# Comparing substitutions in a minibinder for CsgB

The target is CsgB, the minor subunit of bacterial curli fibres.

Target sequence: MKAIGLLATLVTSGSAFADVSLQLTSLLERHALANGVDITQLGDLNVADVTQGGDTNYAVLLQQGVLNQVLLQQYGSGNQAQIRQFGNNNTADILQQGESNLIQLEQWGNRGFSIEQIGNGAEISIIQY

Starting 63-residue minibinder: GLRVELTIYPDGSADLVVRDENGNILFQEFYPAKDEDEEEDEDDPYDYVLRFYQDGTVEAIQN

Predicted structure:
């Protein structure tokens, strides 16, 4: 049994915004220390739900196709996520917790991936065909 | 820290490479695609689940 407690204490999700085919720059820059989100959705019915707790977390998401879904949660400082989905019905559920972690995920086709990263300075790169 | 590289191919097989900060391979493994006779949880939306924990434990689950 692992002694890692995943803390469910969420900082208020500010503006988790999941709308159809809208290109929106997030209003997440309301605090003194910037978190950043850059979401590009090309096609229809793509959903991106990003929650960032802490400071200097950055997310770059590209969804190209139909019905791709990303749920990204970043807690801590300096975490970076680069998520690219190409095709239809790709699903990604990503949790980063800690300091200075990097995730790069690229999905092609109709794929599902779940990532839970709890640590410091870890780099994960996944290509799913 | 550690660098984890995972490539998942269309047939469901996968290559896992774990490297140190200098690029040296610490661990490398190939996972063949699941056998057609194996029980699968068709309700699970994830083909792979990857978990990294604070104590350095890494788990990979192929669905």
């Amino acid at each position: 049994m692992k002694a890692i407690g995943l803390l469910a204490t969420l900082v208020t999700s500010g503006s988790a915004f999941a709308d159809v085919s809208l290109q929106l720059t997030s209003l997440l820059e309301r605090h003194a220390l910037a978190n950043g989100v850059d979401i590009t959705q090309l096609g229809d019915l793509n959903v991106a739900d990003v929650t960032q707790g802490g400071d200097t977390n950055y997310a770059v998401l590209l969804q190209q196709g139909v019905l791709n879904q990303v749920l990204l949660q970043q807690y801590g400082s300096g975490n970076q996520a680069q998520i690219r989905q190409f095709g239809n019905n790709n699903t990604a559920d990503i949790l980063q917790q800690g300091e200075s972690n990097l995730i790069q995920l690229e999905q092609w086709g109709n794929r599902g991936f779940s990532i839970e990263q709890i640590g410091n300075g870890a780099e994960i790169s996944i290509i799913q065909y | 820290g550690l660098r984890v590289e995972l490539t998942i191919y269309p047939d469901g097989s996968a290559d896992l490479v774990v490297r140190d900060e200098n690029g040296n391979i610490l661990f490398q493994e190939f996972y063949p695609a699941k056998d057609e006779d194996e029980e699968e949880d068709e309700d699970d939306p994830y083909d792979y689940v990857l978990r990294f924990y604070q104590d350095g434990t890494v788990e990979a689950i192929q669905n």

The site lies mainly along CsgB's C-terminal strands, from Arg111 to Tyr129, which pair with the binder's first and fourth strands. Every structure here is computed, and every effect on binding is judged from a predicted interface rather than measured.

Each mutant is compared with the parent sequence, meaning the best design so far. Below, residues numbered up to 63 are the binder's, and higher numbers are the target's.

## L2Y

How should L2Y rank against the parent sequence in predicted binding?

Result: About level. Leu2, in the binder's opening loop, makes a backbone hydrogen bond with target Glu123, which needs no particular side chain. The tyrosine mutant cannot be placed reliably, so its contacts are unknown. Leucine stays.

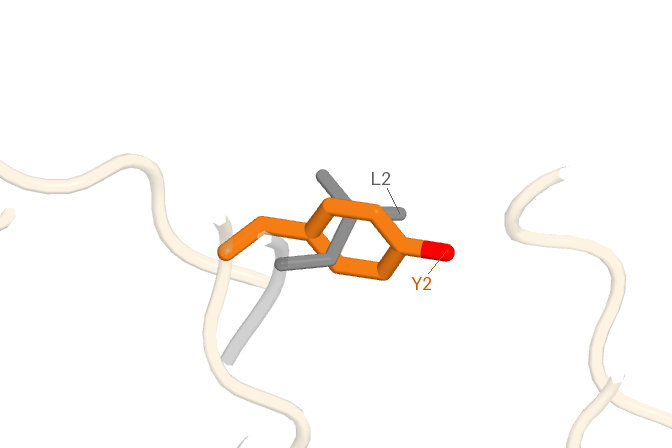
L2Y, with the old side chain gray and the new one orange; target residues, blue in other close-ups, are too distant to appear. The close-ups each come from a single predicted structure, whose polar contacts are dashed; the text goes by what most predictions agree on, which may be fewer bonds.

## L6S

Is L6S predicted to be favourable or unfavourable for binding?

Result: Unfavourable. Leu6, on the first strand, rests against target Phe113 and Ile126 while its backbone pairs with Ser125 and Ile127. The mutant's placement is uncertain, but small, polar serine probably leaves that hydrophobic patch poorly covered.

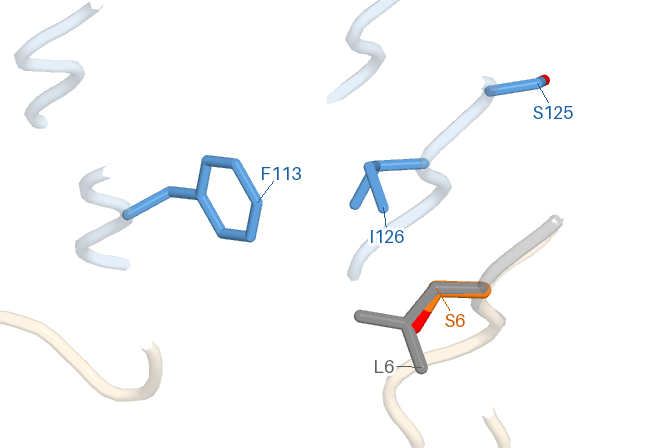
L6S beside target Phe113, Ser125 and Ile126.

## I8V

Is the I8V mutant modelled as a weaker or stronger partner for CsgB?

Result: Stronger, it appears. On the first strand, valine keeps isoleucine's backbone bonds to target Ile127 and Tyr129 and its contact with Gln128, though here it loses Phe113. The shorter branched side chain may fit more comfortably. I8V joins the parent sequence.

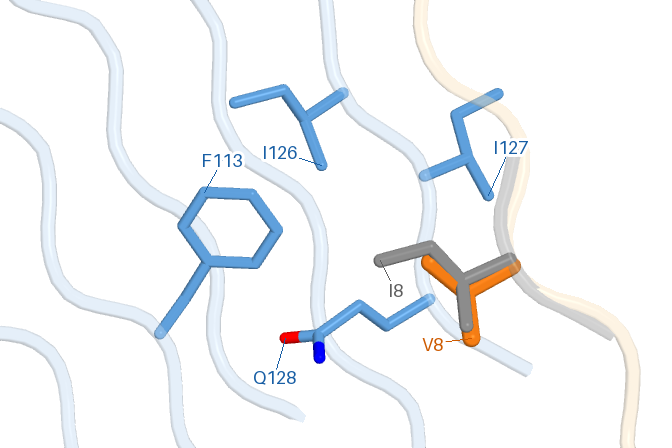
I8V with target Phe113, Ile126, Ile127 and Gln128.

## D47P

Is the D47P mutant expected to bind worse?

Result: Yes, far worse. Loop residue Asp47 forms a salt bridge with target Arg111 and hydrogen-bonds to Gly112 through both backbone and side chain. The mutant has no dependable bound structure. Proline lacks both the carboxylate and a backbone NH, so it probably dismantles this network.

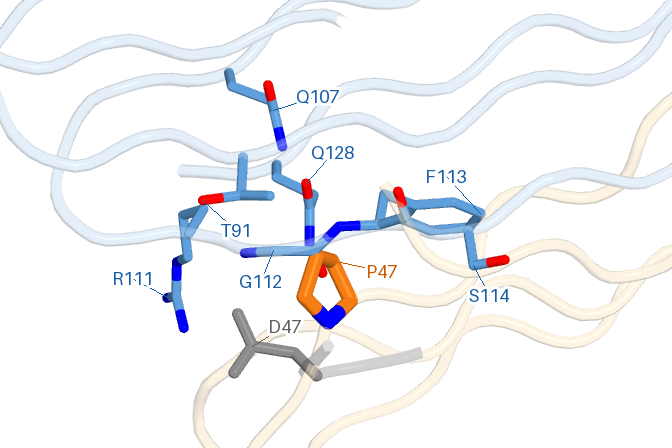
D47P laid onto the earlier design's pose, near target Arg111, Gly112 and Gln128.

## E5K

Where should E5K rank against the parent sequence in computed binding?

Result: Far below it. Glu5, on the first strand, only grazes target Ser125, and the lysine mutant cannot be positioned with confidence. The charge reversal may matter, but the contacts do not explain the drop.

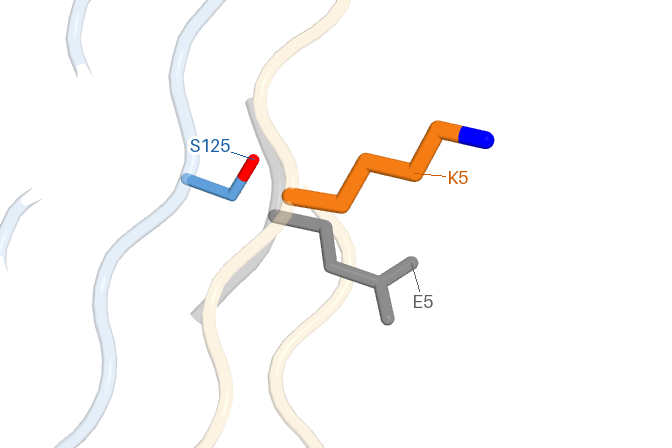
E5K laid onto the earlier design's pose, beside target Ser125.

## Y46F

Does Y46F look favourable or unfavourable for predicted binding?

Result: Neither; it looks neutral. In this binder loop, phenylalanine loses tyrosine's hydrogen bond to target Asp93, but still lies against Asp93, Gly112, Phe113 and Ser114, and adds Thr91. The ring seems to matter more than its hydroxyl. Tyr46 stays.

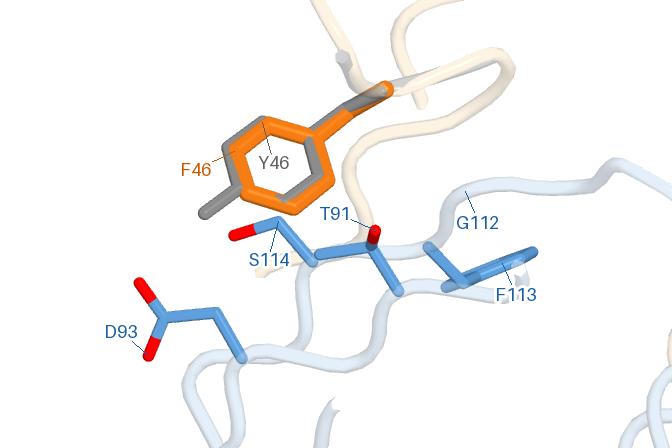
Y46F among target Thr91, Asp93 and Gly112 to Ser114.

## L50S

Does L50S make a weaker or stronger predicted partner?

Result: Much weaker, it appears. Leu50, on the fourth strand, touches target Phe113 and Ile124 and pairs its backbone with Ser114 and Glu116. No reliable arrangement emerges with serine, which is probably too short and polar for these greasy neighbours.

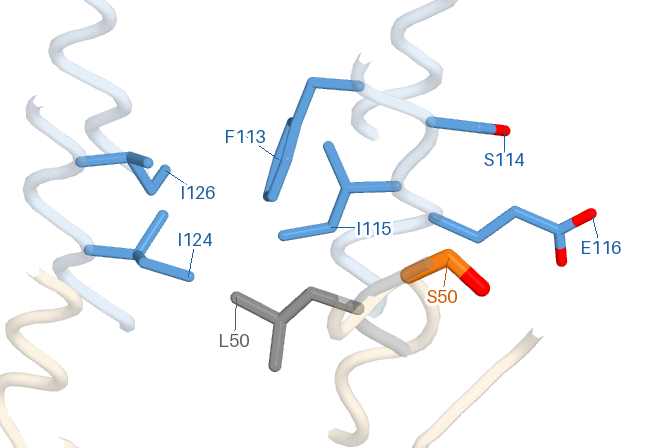
L50S with target Phe113 to Glu116, Ile124 and Ile126.

## F52L

Is the F52L mutant predicted to bind CsgB worse?

Result: No, far better. This fourth-strand position keeps its backbone bonds to target Glu116 and Ile118, while its side chain trades Gln117 and Ala122 for hydrophobic Ile124. Elsewhere, binder Gly1 gains a backbone bond to Gly121, and Asp47 settles against Arg111. Removing the bulky ring may let the binder sit more snugly. F52L is carried forward.

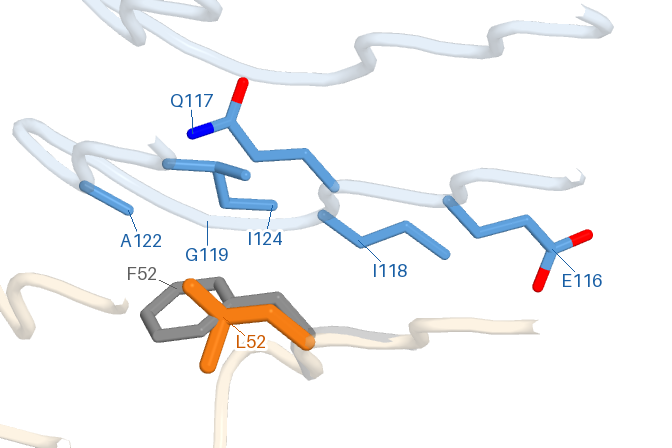
F52L near target Gln117, Ala122 and Ile124.

## L52N

How should L52N rank against the parent sequence in modelled binding?

Result: Far below it. Asparagine keeps the backbone bonds and the contact with target Ile124, and also reaches Gln117, but the new Gly1 and Asp47 contacts disappear. A polar amide is probably costly to bury beside Ile124, even though it is close to leucine in size.

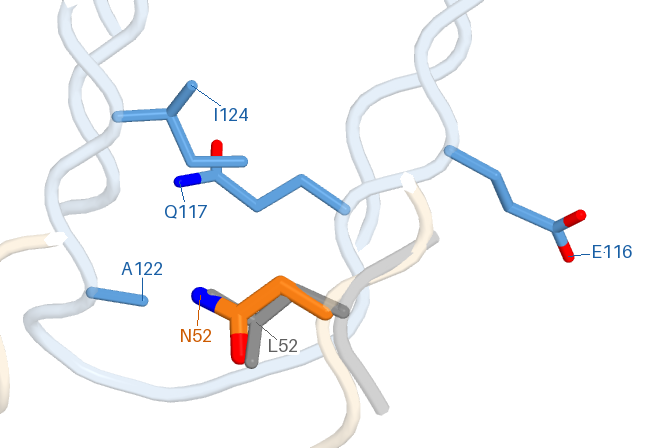
L52N with target Glu116, Gln117, Ala122 and Ile124.

## Y48F

Is Y48F computed to help or hinder binding?

Result: Neither, it seems. Both versions of this fourth-strand residue lean on target Phe113 and share backbone bonds with Gly112 and Ser114. The hydroxyl appears to contribute little, and Tyr48 stays.

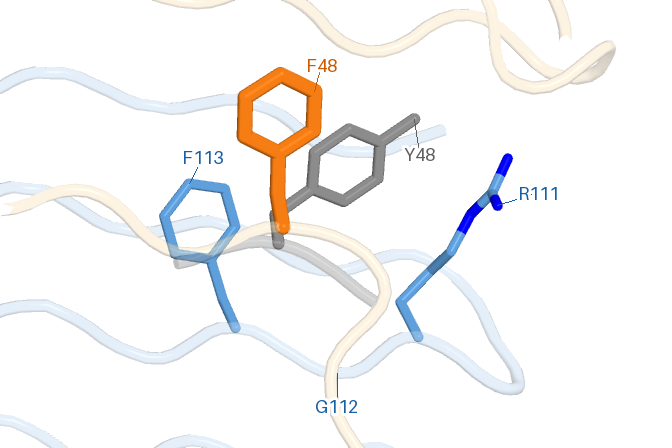
Y48F beside target Arg111, Gly112 and Phe113.

## L52A

Is the L52A mutant expected to be a weaker or stronger partner?

Result: Apparently neither. Alanine keeps the backbone pairing but no longer reaches target Ile124. Binder Tyr53 gains contact with Glu116, while Asp47 stops resting against Arg111. This suggests that avoiding bulk and polarity at position 52 matters more than touching Ile124. Leu52 stays.

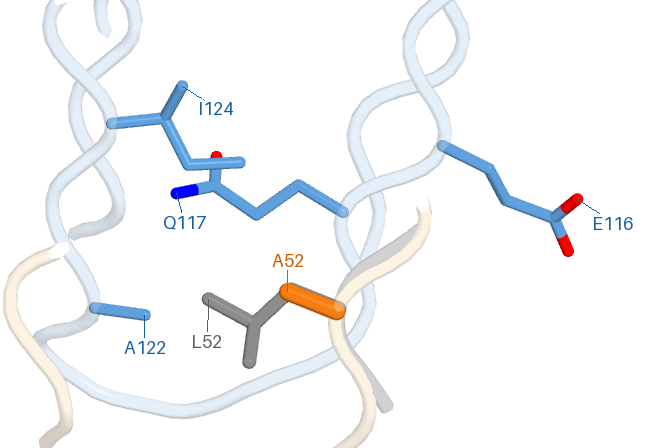
L52A near target Glu116, Gln117, Ala122 and Ile124.

## L50F

Is L50F predicted to make binding worse?

Result: Yes, far worse. In the current parent sequence, Leu50 nestles against target Ile124 and Ile126. The mutant's binding mode is unresolved, but a rigid ring may crowd the paired strands. Together with L50S, this points to a need for both hydrophobicity and a particular size.

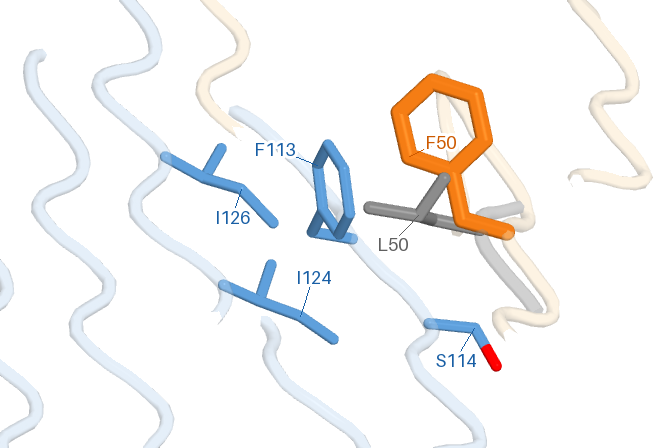
L50F among target Phe113, Ser114, Ile124 and Ile126.

## Y9V

Where does Y9V rank against the parent sequence in predicted binding?

Result: About level. Either side chain at this first-strand position only brushes target Arg111 and Tyr129. Binder Asp47 gains a hydrogen bond to Gln128 but loses its packing against Arg111, and Leu6 loses Ile126. These shifts may offset one another. Tyr9 stays.

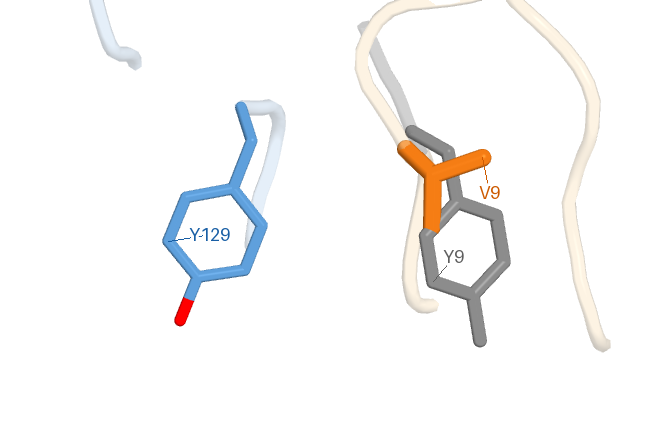
Y9V beside target Tyr129.

## R3H

Is R3H favourable or unfavourable for modelled binding?

Result: Neither; it looks neutral. Arg3, on the first strand, lies against target Glu123, and histidine does the same. A full positive charge seems unnecessary here. Arg3 stays.

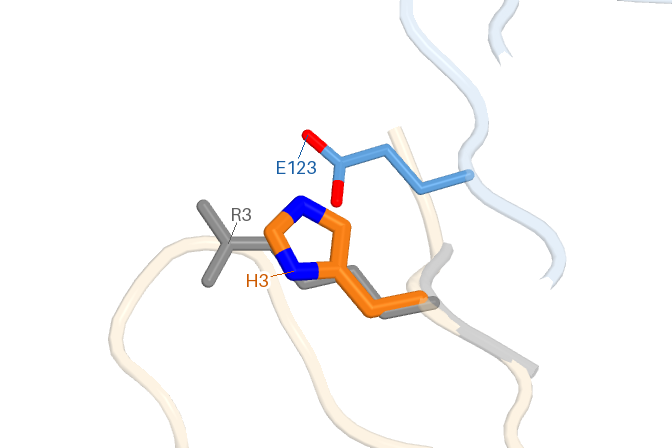
R3H next to target Glu123.

## A60F

Is the A60F mutant a weaker or stronger predicted partner?

Result: Stronger, it appears. Position 60, on the binder's fifth strand, makes no consistent target contact with either side chain. However, binder Tyr48 gains contacts with target Arg111 and Gln128, so the ring may act indirectly through the binder's own packing. A60F joins the parent sequence.

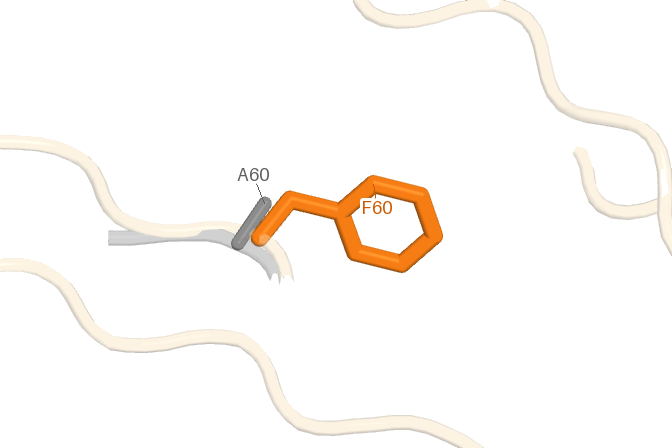
A60F, with no target residue close enough to draw.

## Y48F alongside Phe60

With Phe60 present, is Y48F expected to bind worse?

Result: No, about equally. Phenylalanine retains the backbone bonds and contacts with target Arg111 and Phe113, but loses Gln128. Meanwhile, the backbone of binder Pro10 gains a hydrogen bond to Arg111. The hydroxyl again seems dispensable, and the parent sequence is unchanged.

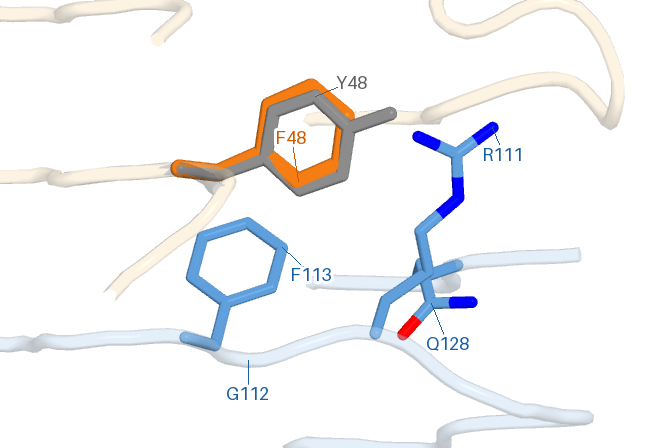
Y48F with target Arg111, Gly112, Phe113 and Gln128.

## D47Y

How should D47Y rank against the parent sequence in computed binding?

Result: Below it. Tyrosine still touches target Arg111 and keeps the backbone pairing with Gly112, but aspartate's side-chain hydrogen bond to Gly112 is gone. Losing that bond and the negative charge near Arg111 probably outweighs a new contact between binder Tyr53 and Glu116.

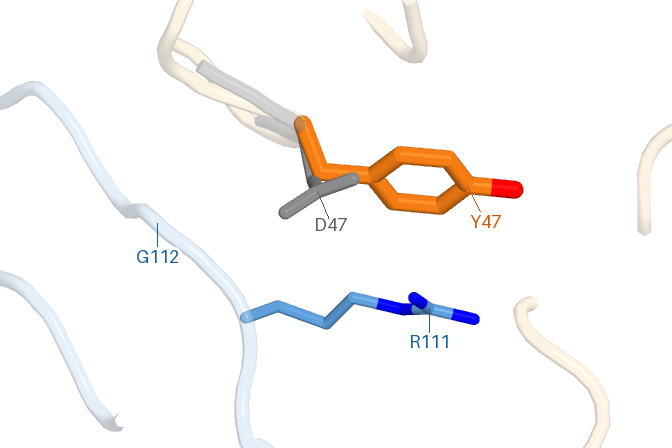
D47Y beside target Arg111 and Gly112.

## V49E

Is V49E predicted to be favourable or unfavourable for binding?

Result: Neither, it seems. Valine and glutamate both meet target Ser114 from the fourth strand. Side chains alternate along a strand, so this one probably points away from Leu50's hydrophobic surroundings and can tolerate a charge. Val49 stays.

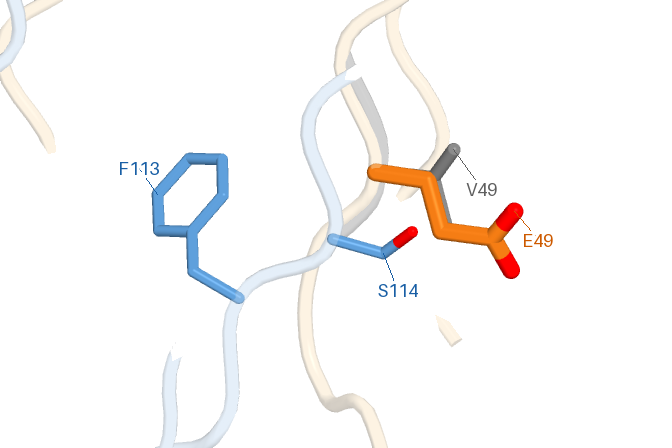
V49E near target Phe113 and Ser114.

## The resulting design

The best design combines I8V, F52L and A60F. It is predicted to bind far better than the start, with a confidently modelled interface.

Final sequence: GLRVELTVYPDGSADLVVRDENGNILFQEFYPAKDEDEEEDEDDPYDYVLRLYQDGTVEFIQN

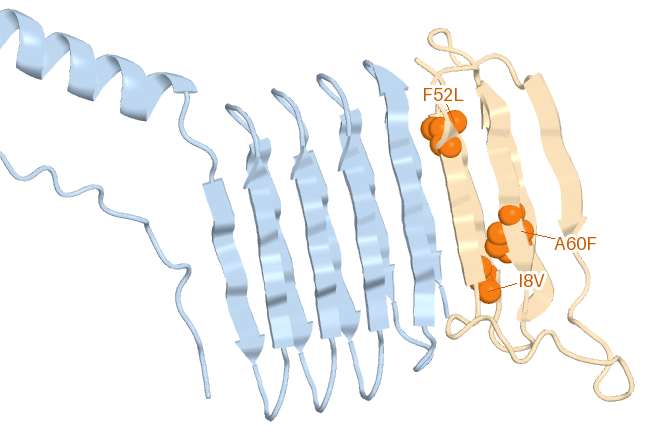
The final complex, with CsgB pale blue, the binder pale orange and the I8V, F52L and A60F side chains as orange spheres.

## What CsgB wants from a binder

The predictions favour two strands pairing with the target's backbone: binder residues 4, 6 and 8 along Glu123 to Tyr129, and 48, 50 and 52 along Gly112 to Ile118. Around target Phe113, Ile124 and Ile126, they prefer moderate aliphatic side chains: leucine at 6 and 50, valine at 8, and leucine or alanine at 52.

They also favour aspartate at 47, beside target Arg111 and Gly112, and phenylalanine at 60, which seems to help indirectly. Tyrosine and phenylalanine serve about equally at 46 and 48, while positions 2, 3, 9 and 49 tolerate the substitutions tried.

The changes to avoid, by these predictions, are serine at 6 or 50, asparagine at 52, phenylalanine at 50 or 52, proline or tyrosine at 47, and lysine at 5.